# Side-chain changes in an antibody Fv against a Lactococcus prophage protein

Target, a Lactococcus prophage protein or one domain of it: MIEDINLKNAEISAILTMVFDEIQGIYNLEEENRNYELNRLKDSLTVSLYMMDERVKEINKIAGLIMNAEVQKG

Starting Fv: VH: EVQLVESGGGLVQPGGSLRLSCATSGFTFSDYYMSWVRQAPGKGLVWIGEVEGDIGYANYTPSLKDQFTISRDNAKNTLYLQMNSLRAEDTAVYYCTRYKMSVEGGKPTLNDYWGQGTLVTVSS VL: DIQMTQSPSSLSASVGDRVTITCRASQDVTFFLNWYQQKPGKAPKLLIYYANYLQSGVPSRFSGSGSGTDFTFTISSLQPEDIATYYCQQISRRPITFGQGTKLEIK

Backbone model:
């Protein structure tokens, strides 16, 4: 359970690093292929945001299970 | 039903040229990146390049850029590959592919599809 | 360019075995790593996309894991129809590149 939270957090961090790198890359876009790169970035950022959202939801579910288990002990 | 049908393959002499076509149906062609991928007999897959939907900008594997030109005709729903200065190592099955990174019903998707390929043989 | 290296290049396994194939990227591709199955004379078929999403219609014995540079493809219980060559593909950066393939055979 806690290992699953750590795994999901690591996955979110990896996606965030990619998002930051792509955003930084906007400043270096060459004009000749700018629209091509922006279209790719739009799609990849959209997919990346939903991948992070799924992992946050999974963490919340696991955290709820942990909280319920602690209440049963108490 | 999605269809991608390659045509125009065949035997060509070294130094020759050939133009492949990929006729598409069953989807909104201009929404998708279209690509060519080749596979030499008994070998792995090599991406040639892609062309984006609306603007038609093409990006290529750098070592192939001078030899190949990818284009699309959105009015005809057709993808093209112009091949020039062909050599024996260009002998391969050439696949037409599409993809689109999207989110459907809150779920990340990849709308991938491959044609059956067309064989190009470069031989004396 | 990002080089994709698969291991092993070939393997033989028995029906029911757990099969594992690895793919290593020369640069960070985050989750933009796909797995394809190709049977002789056929076009490649997408099985796993974005590292661990199962394509619609693909049996649940197929799975993927990993992120960054190290990825694993697993068949939990090998079936006779799984004889094929398997390829990883990165779509993080252009040019798009494939691993060299892993030929899987049944003993």
């Amino acid at each position: 359970m806690i290992e699953d939270i750590n795994l999901k957090n690591a996955e979110i961090s990896a996606i965030l690093t990619m998002v930051f790198d792509e955003i930084q890359g906007i400043y270096n876009l060459e004009e000749e292929n700018r629209n091509y790169e922006l279209n790719r970035l739009k799609d990849s950022l959209t997919v990346s945001l939903y991948m992070m959202d799924e992992r946050v939801k999974e963490i919340n579910k696991i955290a709820g299970l942990i909280m319920n288990a602690e209440v049963q002990k108490g | 039903e999605v269809q991608l049908v390659e045509s125009g393959g065949g035997l060509v002499q070294p130094g020759g040229s050939l133009r492949l076509s990929c006729a598409t149906s069953g989807f909104t062609f201009s929404d998708y990146y279209m690509s060519w991928v080749r596979q030499a007999p008994g070998k792995g897959l090599v991406w040639i390049g892609e062309v984006e939907g609306d603007i038609g900008y093409a990006n290529y594997t750098p070592s192939l850029k001078d030899q190949f030109t990818i284009s699309r005709d959105n009015a005809k729903n057709t993808l093209y590959l112009q091949m020039n200065s062909l050599r024996a190592e260009d002998t391969a099955v050439y696949y037409c592919t599409r993809y689109k990174m999207s989110v459907e019903g809150g779920k990340p998707t990849l709308n991938d599809y491959w044609g059956q390929g067309t064989l190009v043989t470069v031989s004396s | 360019d990002i080089q994709m290296t698969q291991s092993p290049s070939s393997l033989s396994a028995s029906v029911g075995d757990r099969v594992t194939i690895t793919c290593r990227a020369s640069q960070d591709v985050t989750f933009f790593l796909n797995w394809y199955q190709q049977k002789p004379g056929k076009a490649p078929k997408l099985l796993i996309y974005y590292a661990n999403y199962l394509q619609s219609g693909v049996p649940s014995r197929f799975s993927g894991s990993g992120s960054g540079t190290d990825f694993t493809f697993t068949i939990s219980s090998l079936q006779p129809e799984d004889i094929a060559t398997y390829y990883c593909q990165q779509i993080s950066r252009r040019p798009i590149t494939f691993g060299q393939g892993t030929k899987l055979e049944i003993k």

The site was mostly helical. VH lay against target N33 to M51, including Y36 and R40, while VL covered a hydrophobic patch formed by target I15, M18, V47 and M51. Numbering is sequential along each chain.

All structures and binding effects described here were computed, and none was measured. Each round was compared with the template, the best design up to that point.

## Round 1: VH E50->M

VH E50 packed against target Y36 and hydrogen-bonded to it. The change was predicted to be strongly deleterious. No reliable pose emerged. Methionine is a poor partner for a tyrosine hydroxyl, so the carboxylate probably helped anchor VH.

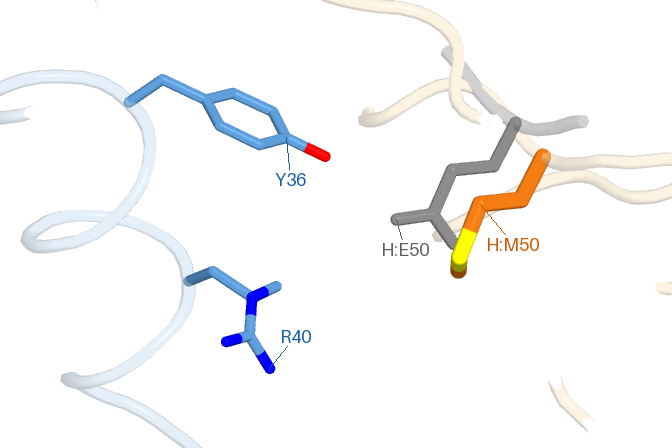
VH E50->M near target Y36 and R40, with the old side chain gray, the new one orange and target residues blue. Here and below, any dashes link polar atoms that lie close in one sampled model; the text counts only contacts that most of the models share.

## Round 2: VH P108->K / VL F32->N / VL R94->D

VH P108 touched target Y50 and M51, VL F32 touched target M18 and M51, and VL R94 lay against target R40. The variant was a much poorer predicted binder and could not be placed confidently. Polar groups on the methionine patch may have outweighed any gain from reversing the charge beside R40.

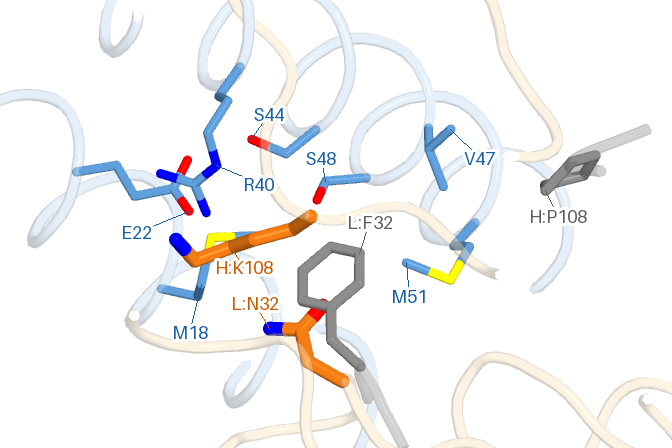
VH P108->K / VL F32->N overlaid on the template's pose, near target M18, V47 and M51.

## Round 3: VL R94->Y

This change alone replaced the arginine that packed against the similarly charged target R40. The variant was predicted to bind worse. The tyrosine touched target Y36 and R40, and R40 gained hydrogen bonds to it, VH Y99 and the VL I91 backbone. VH I55 left target N35. These mostly favorable-looking contacts did not explain the result.

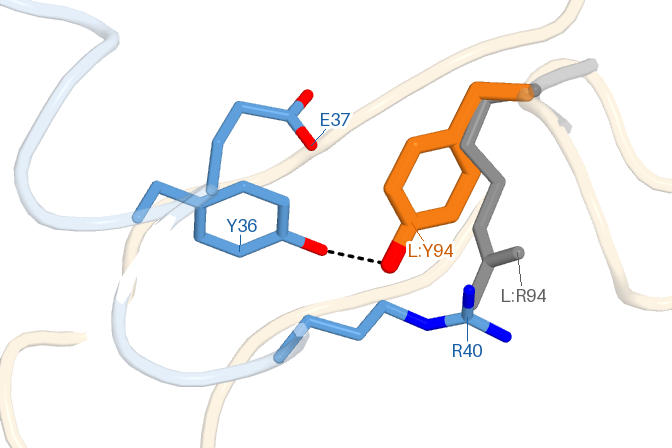
VL R94->Y beside target Y36, E37 and R40.

## Round 4: VH Y57->W / VH P108->Y / VL F31->K

VH Y57 rested on target N33 and Y36, VH P108 on target Y50 and M51, and VL F31 on target E11, I15 and M51. A far weaker binder was expected. Its pose was uncertain. The larger rings may have crowded the interface, and lysine may have suited I15 and M51 poorly.

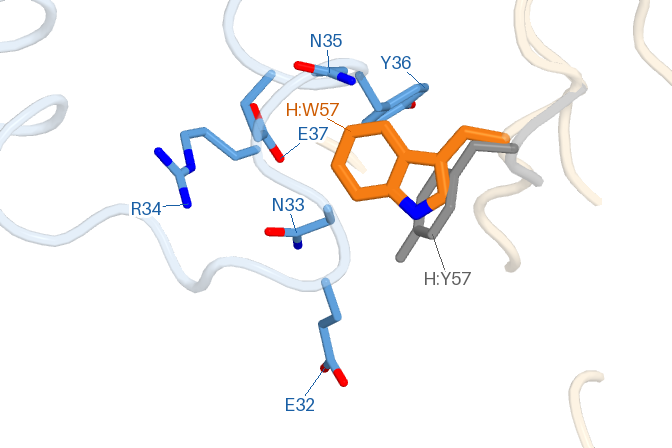
VH Y57->W overlaid on the template's pose, near target N33 and Y36.

## Round 5: VL Y50->I / VL Y53->R

VL Y50 covered target V47 and M51. VL Y53 packed on target M51 and E54 and hydrogen-bonded to E54 and R55. Together the changes were predicted to be highly deleterious. No dependable pose was found, possibly because M51 lost two aromatic neighbors at once.

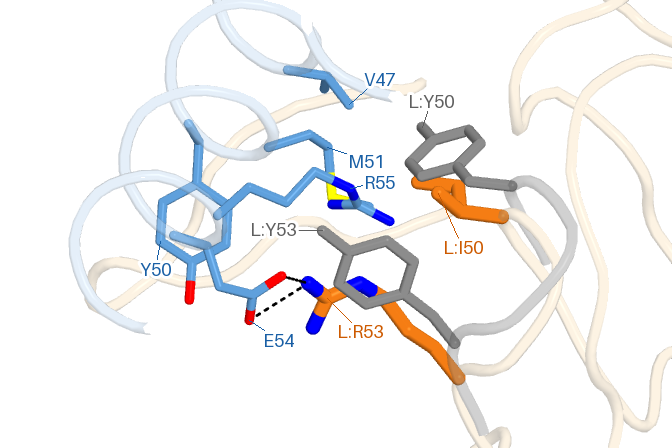
VL Y50->I / VL Y53->R near target V47, M51, E54 and R55.

## Round 6: VH Y33->W / VH Y57->R / VH V103->L

VH Y33 contacted target Y36 and R40, VH Y57 contacted target N33 and Y36, and VH V103 contacted target T46, V47 and Y50. The variant was predicted to bind much worse. Its placement was unreliable. Added bulk or disturbed aromatic packing around Y36 could have been responsible.

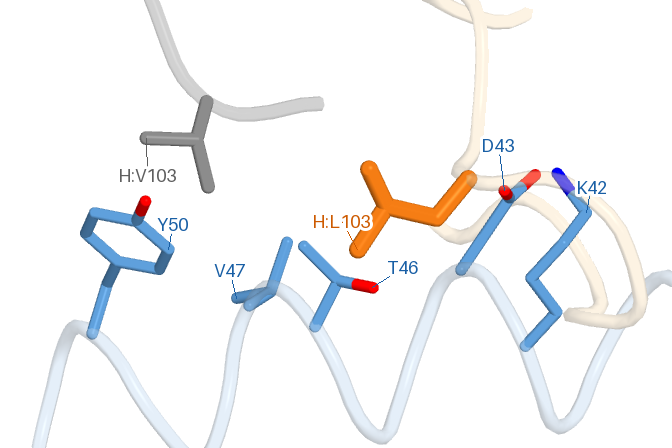
VH V103->L overlaid on the template's pose, near target T46, V47 and Y50.

## Round 7: VH E52->F / VH N59->V / VL F31->G

VH E52 and N59 both packed on target Y36, hydrogen-bonding to target N39 and Y36 respectively. VL F31 touched target E11, I15 and M51. This was a poorer predicted binder. The phenylalanine met N39 and the valine met Y36, but neither could hydrogen-bond, and the glycine made no lasting contact. A new bond from VH Y33 to N39 apparently did not compensate.

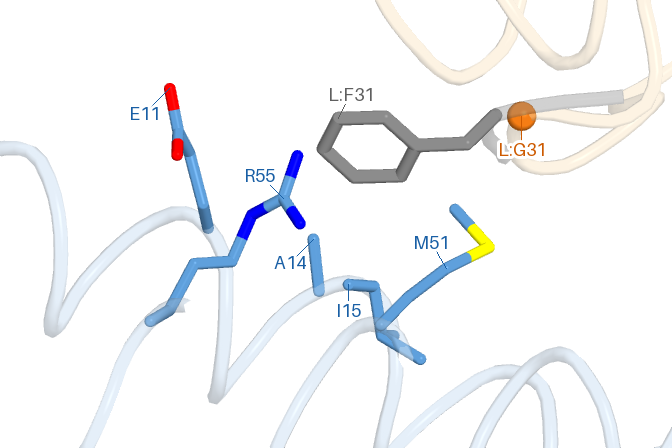
VL F31->G near target E11, I15 and M51.

## Round 8: VH E52->D / VH S102->G / VL Y53->R

VH E52 contacted target Y36 and N39, VH S102 grazed target V47, and VL Y53 contacted target M51, E54 and R55. The combination was predicted to be beneficial and became the template.

VL R53 kept the M51 contact and formed a salt bridge with E54, while VH D52 retained only Y36. VH K100 gained a salt bridge with target D43, despite nearing target K42, and VH M101 also reached D43. VL F32 left M51. Charge pairing plausibly helped, as might glycine's flexibility, but no change was isolated. Arginine's presence here suggested that round 5 had suffered from losing VL Y50.

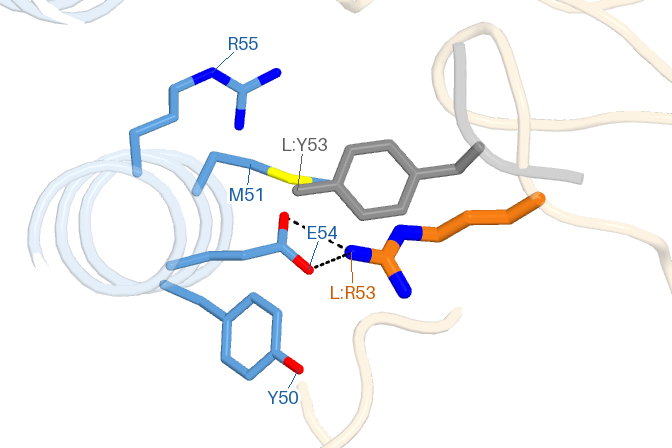
VL Y53->R near target M51, E54 and R55.

## Round 9: VH Y57->L / VL F31->I

In the new template, VH Y57 lay on target E32, N33 and Y36, and VL F31 on target I15, V47, S48 and M51. The variant was expected to be a much weaker binder. It had no trustworthy pose, suggesting that hydrophobicity alone could not replace a flat ring at one or both positions.

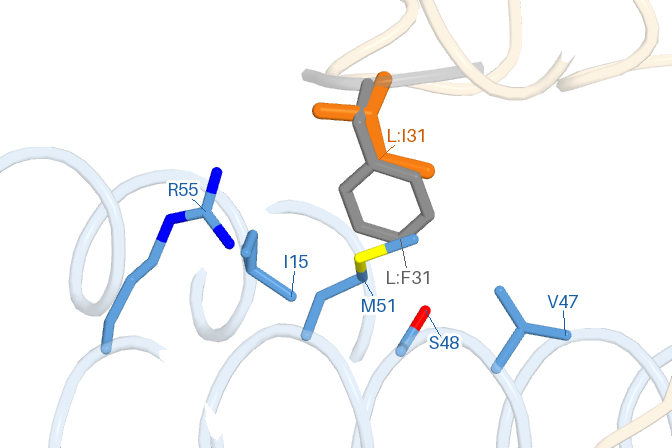
VL F31->I near target I15, V47, S48 and M51.

## Round 10: VH Y57->V / VH P108->L / VL Y50->A

VH Y57 touched target E32, N33 and Y36, VH P108 touched target Y50 and M51, and VL Y50 touched target V47 and M51. The predicted effect was severely deleterious. The complex could not be modelled confidently, perhaps because two rings and a loop-stiffening proline disappeared together.

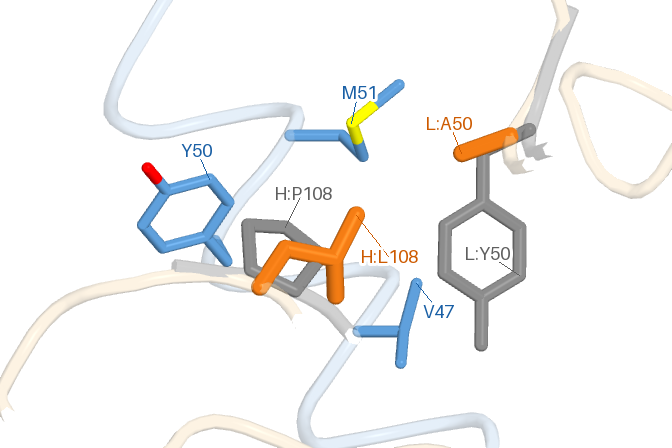
VH P108->L / VL Y50->A near target V47, Y50 and M51.

## Round 11: VH M101->R / VH V103->H / VL R53->F

VH M101 packed on target D43 and S44, and VH V103 on target T46 and V47. VL R53 touched target M51 and paired with E54. A far poorer predicted binder resulted, with no settled pose. Phenylalanine could not keep the salt bridge, and the larger polar VH residues may have fitted the helix badly.

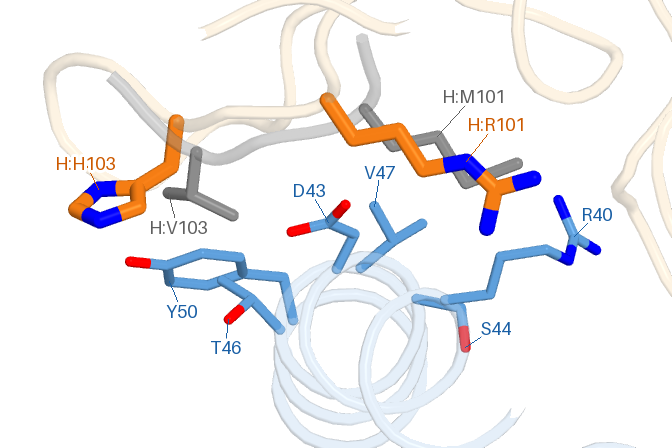
VH M101->R / VH V103->H near target D43, S44, T46 and V47.

## Round 12: VH D112->P / VL Q55->E

Neither original residue made a consistent target contact. The variant was predicted to bind better and replaced the template. The new residues also stayed clear of the target, but target R40 gained a salt bridge with VH E50 and a hydrogen bond with VH Y99, and VH K100 packed on target D43. The effect was presumably indirect, perhaps through the shape of CDR-H3.

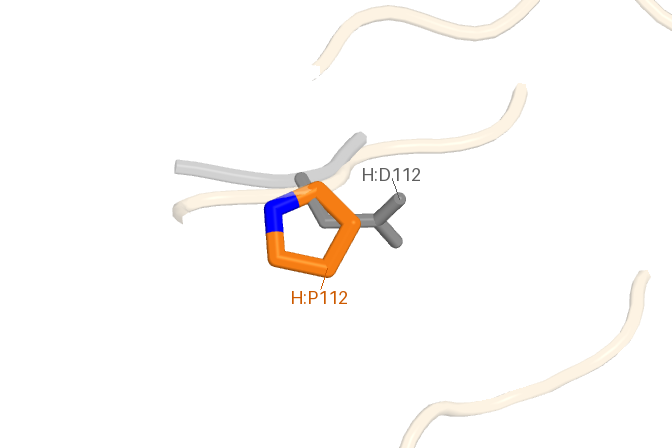
VH D112->P, with no target residue close enough to show.

## Round 13: VH Y33->R / VH I55->F

VH Y33 packed on target R40 and hydrogen-bonded to its backbone, and VH I55 touched target N35. The pair was predicted to be deleterious. The arginine formed a salt bridge with target D43 and bonded to the target N39 backbone, while the phenylalanine packed on N39. However, VH E50 lost its R40 salt bridge and VH D52 left target Y36. The new residues may have displaced useful neighbors.

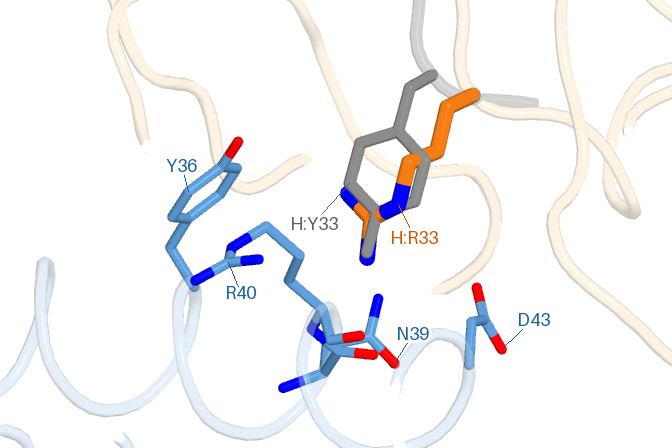
VH Y33->R near target Y36, N39, R40 and D43.

## Round 14: VH D52->E / VL Y50->I

VH D52 touched target Y36, and VL Y50 spanned target V47 and M51. The variant was predicted to bind far worse. The glutamate kept Y36, but the isoleucine reached only M51, and target R40 lost its bonds to VH E50 and Y99. As in rounds 5 and 10, removing the VL Y50 ring was a likely cause, though it was never tested alone.

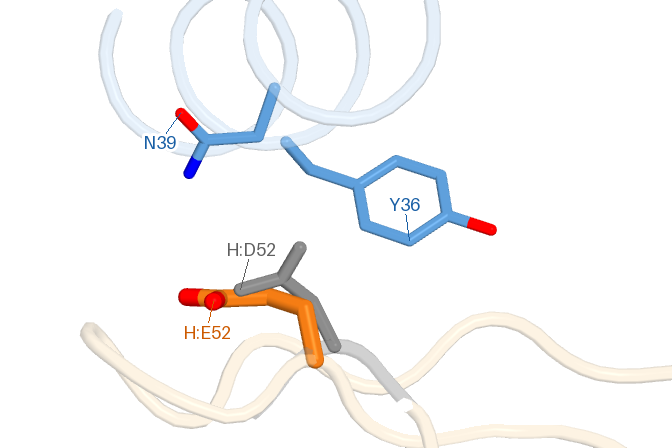
VH D52->E near target Y36 and N39.

## Round 15: VH Y99->R / VH V103->I / VL I91->S

VH Y99 and the VL I91 backbone hydrogen-bonded to target R40, and VH V103 touched target T46 and Y50. The expected binder was much weaker. No convincing pose remained. The new arginine may have repelled R40, or the other changes may have upset loop packing.

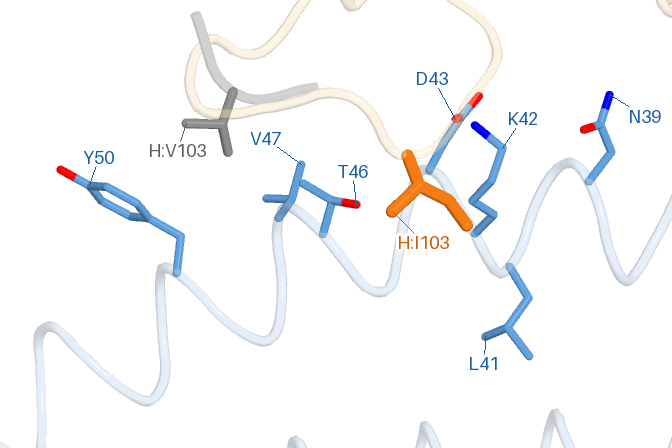
VH V103->I overlaid on the template's pose, near target T46, V47 and Y50.

## Round 16: VH I55->G

VH I55 packed against target N35. Its replacement gave a better predicted binder, which became the template. The glycine made no steady contact, but VH Y33 gained packing on target N39 and a hydrogen bond to the target Y36 backbone. Target R40 lost its bonds to VH E50, VH Y99 and VL I91, so these were apparently dispensable. A smaller, more flexible residue may have let neighboring loops settle.

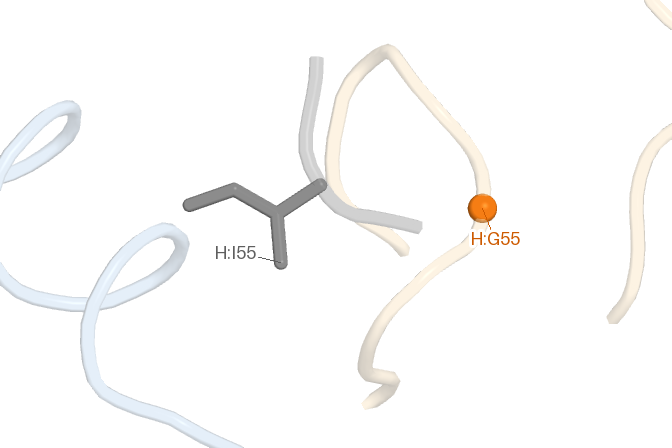
VH I55->G with the previous binder overlaid on the new pose, and no target residue close enough to show.

## The final design

The round 16 variant was the best overall and was predicted to bind far better than the start, with a confidently modelled interface. It carried VH E52->D / I55->G / S102->G / D112->P and VL Y53->R / Q55->E.

Final Fv: VH: EVQLVESGGGLVQPGGSLRLSCATSGFTFSDYYMSWVRQAPGKGLVWIGEVDGDGGYANYTPSLKDQFTISRDNAKNTLYLQMNSLRAEDTAVYYCTRYKMGVEGGKPTLNPYWGQGTLVTVSS VL: DIQMTQSPSSLSASVGDRVTITCRASQDVTFFLNWYQQKPGKAPKLLIYYANRLESGVPSRFSGSGSGTDFTFTISSLQPEDIATYYCQQISRRPITFGQGTKLEIK

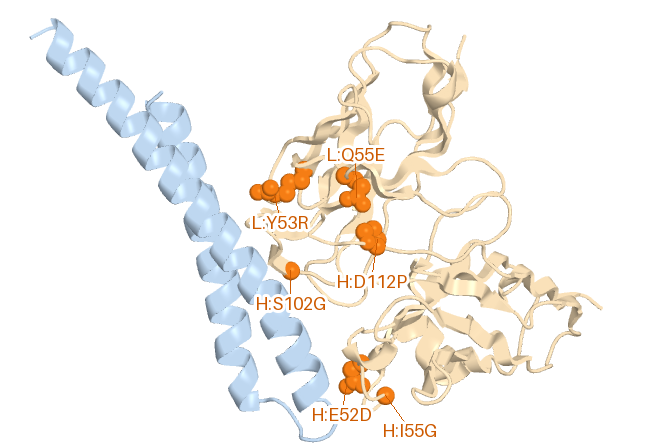
The final complex, with the target pale blue, the binder pale orange and side chains that differ from the start as orange spheres.

## What the predictions favor

Around target Y36, the predictions favored aromatic packing from VH Y33 and Y57, hydrogen bonds from VH E50 and N59, and a short acidic VH D52 beside a glycine at VH 55. The hydrophobic patch at target I15, M18, V47 and M51 suited the rings of VL F31, F32 and Y50. Compact VH V103 and P108 fitted against target Y50, and VH K100 and VL R53 complemented target D43 and E54.

The predictions disfavored methionine at VH 50 and tyrosine at VL 94, each tested alone. Variants that replaced the rings at VH 57, VL 31 or VL 50, enlarged VH V103 or removed VH P108 also fared poorly, although those changes always came with others. Extra contacts to target R40 did not reliably improve predicted binding.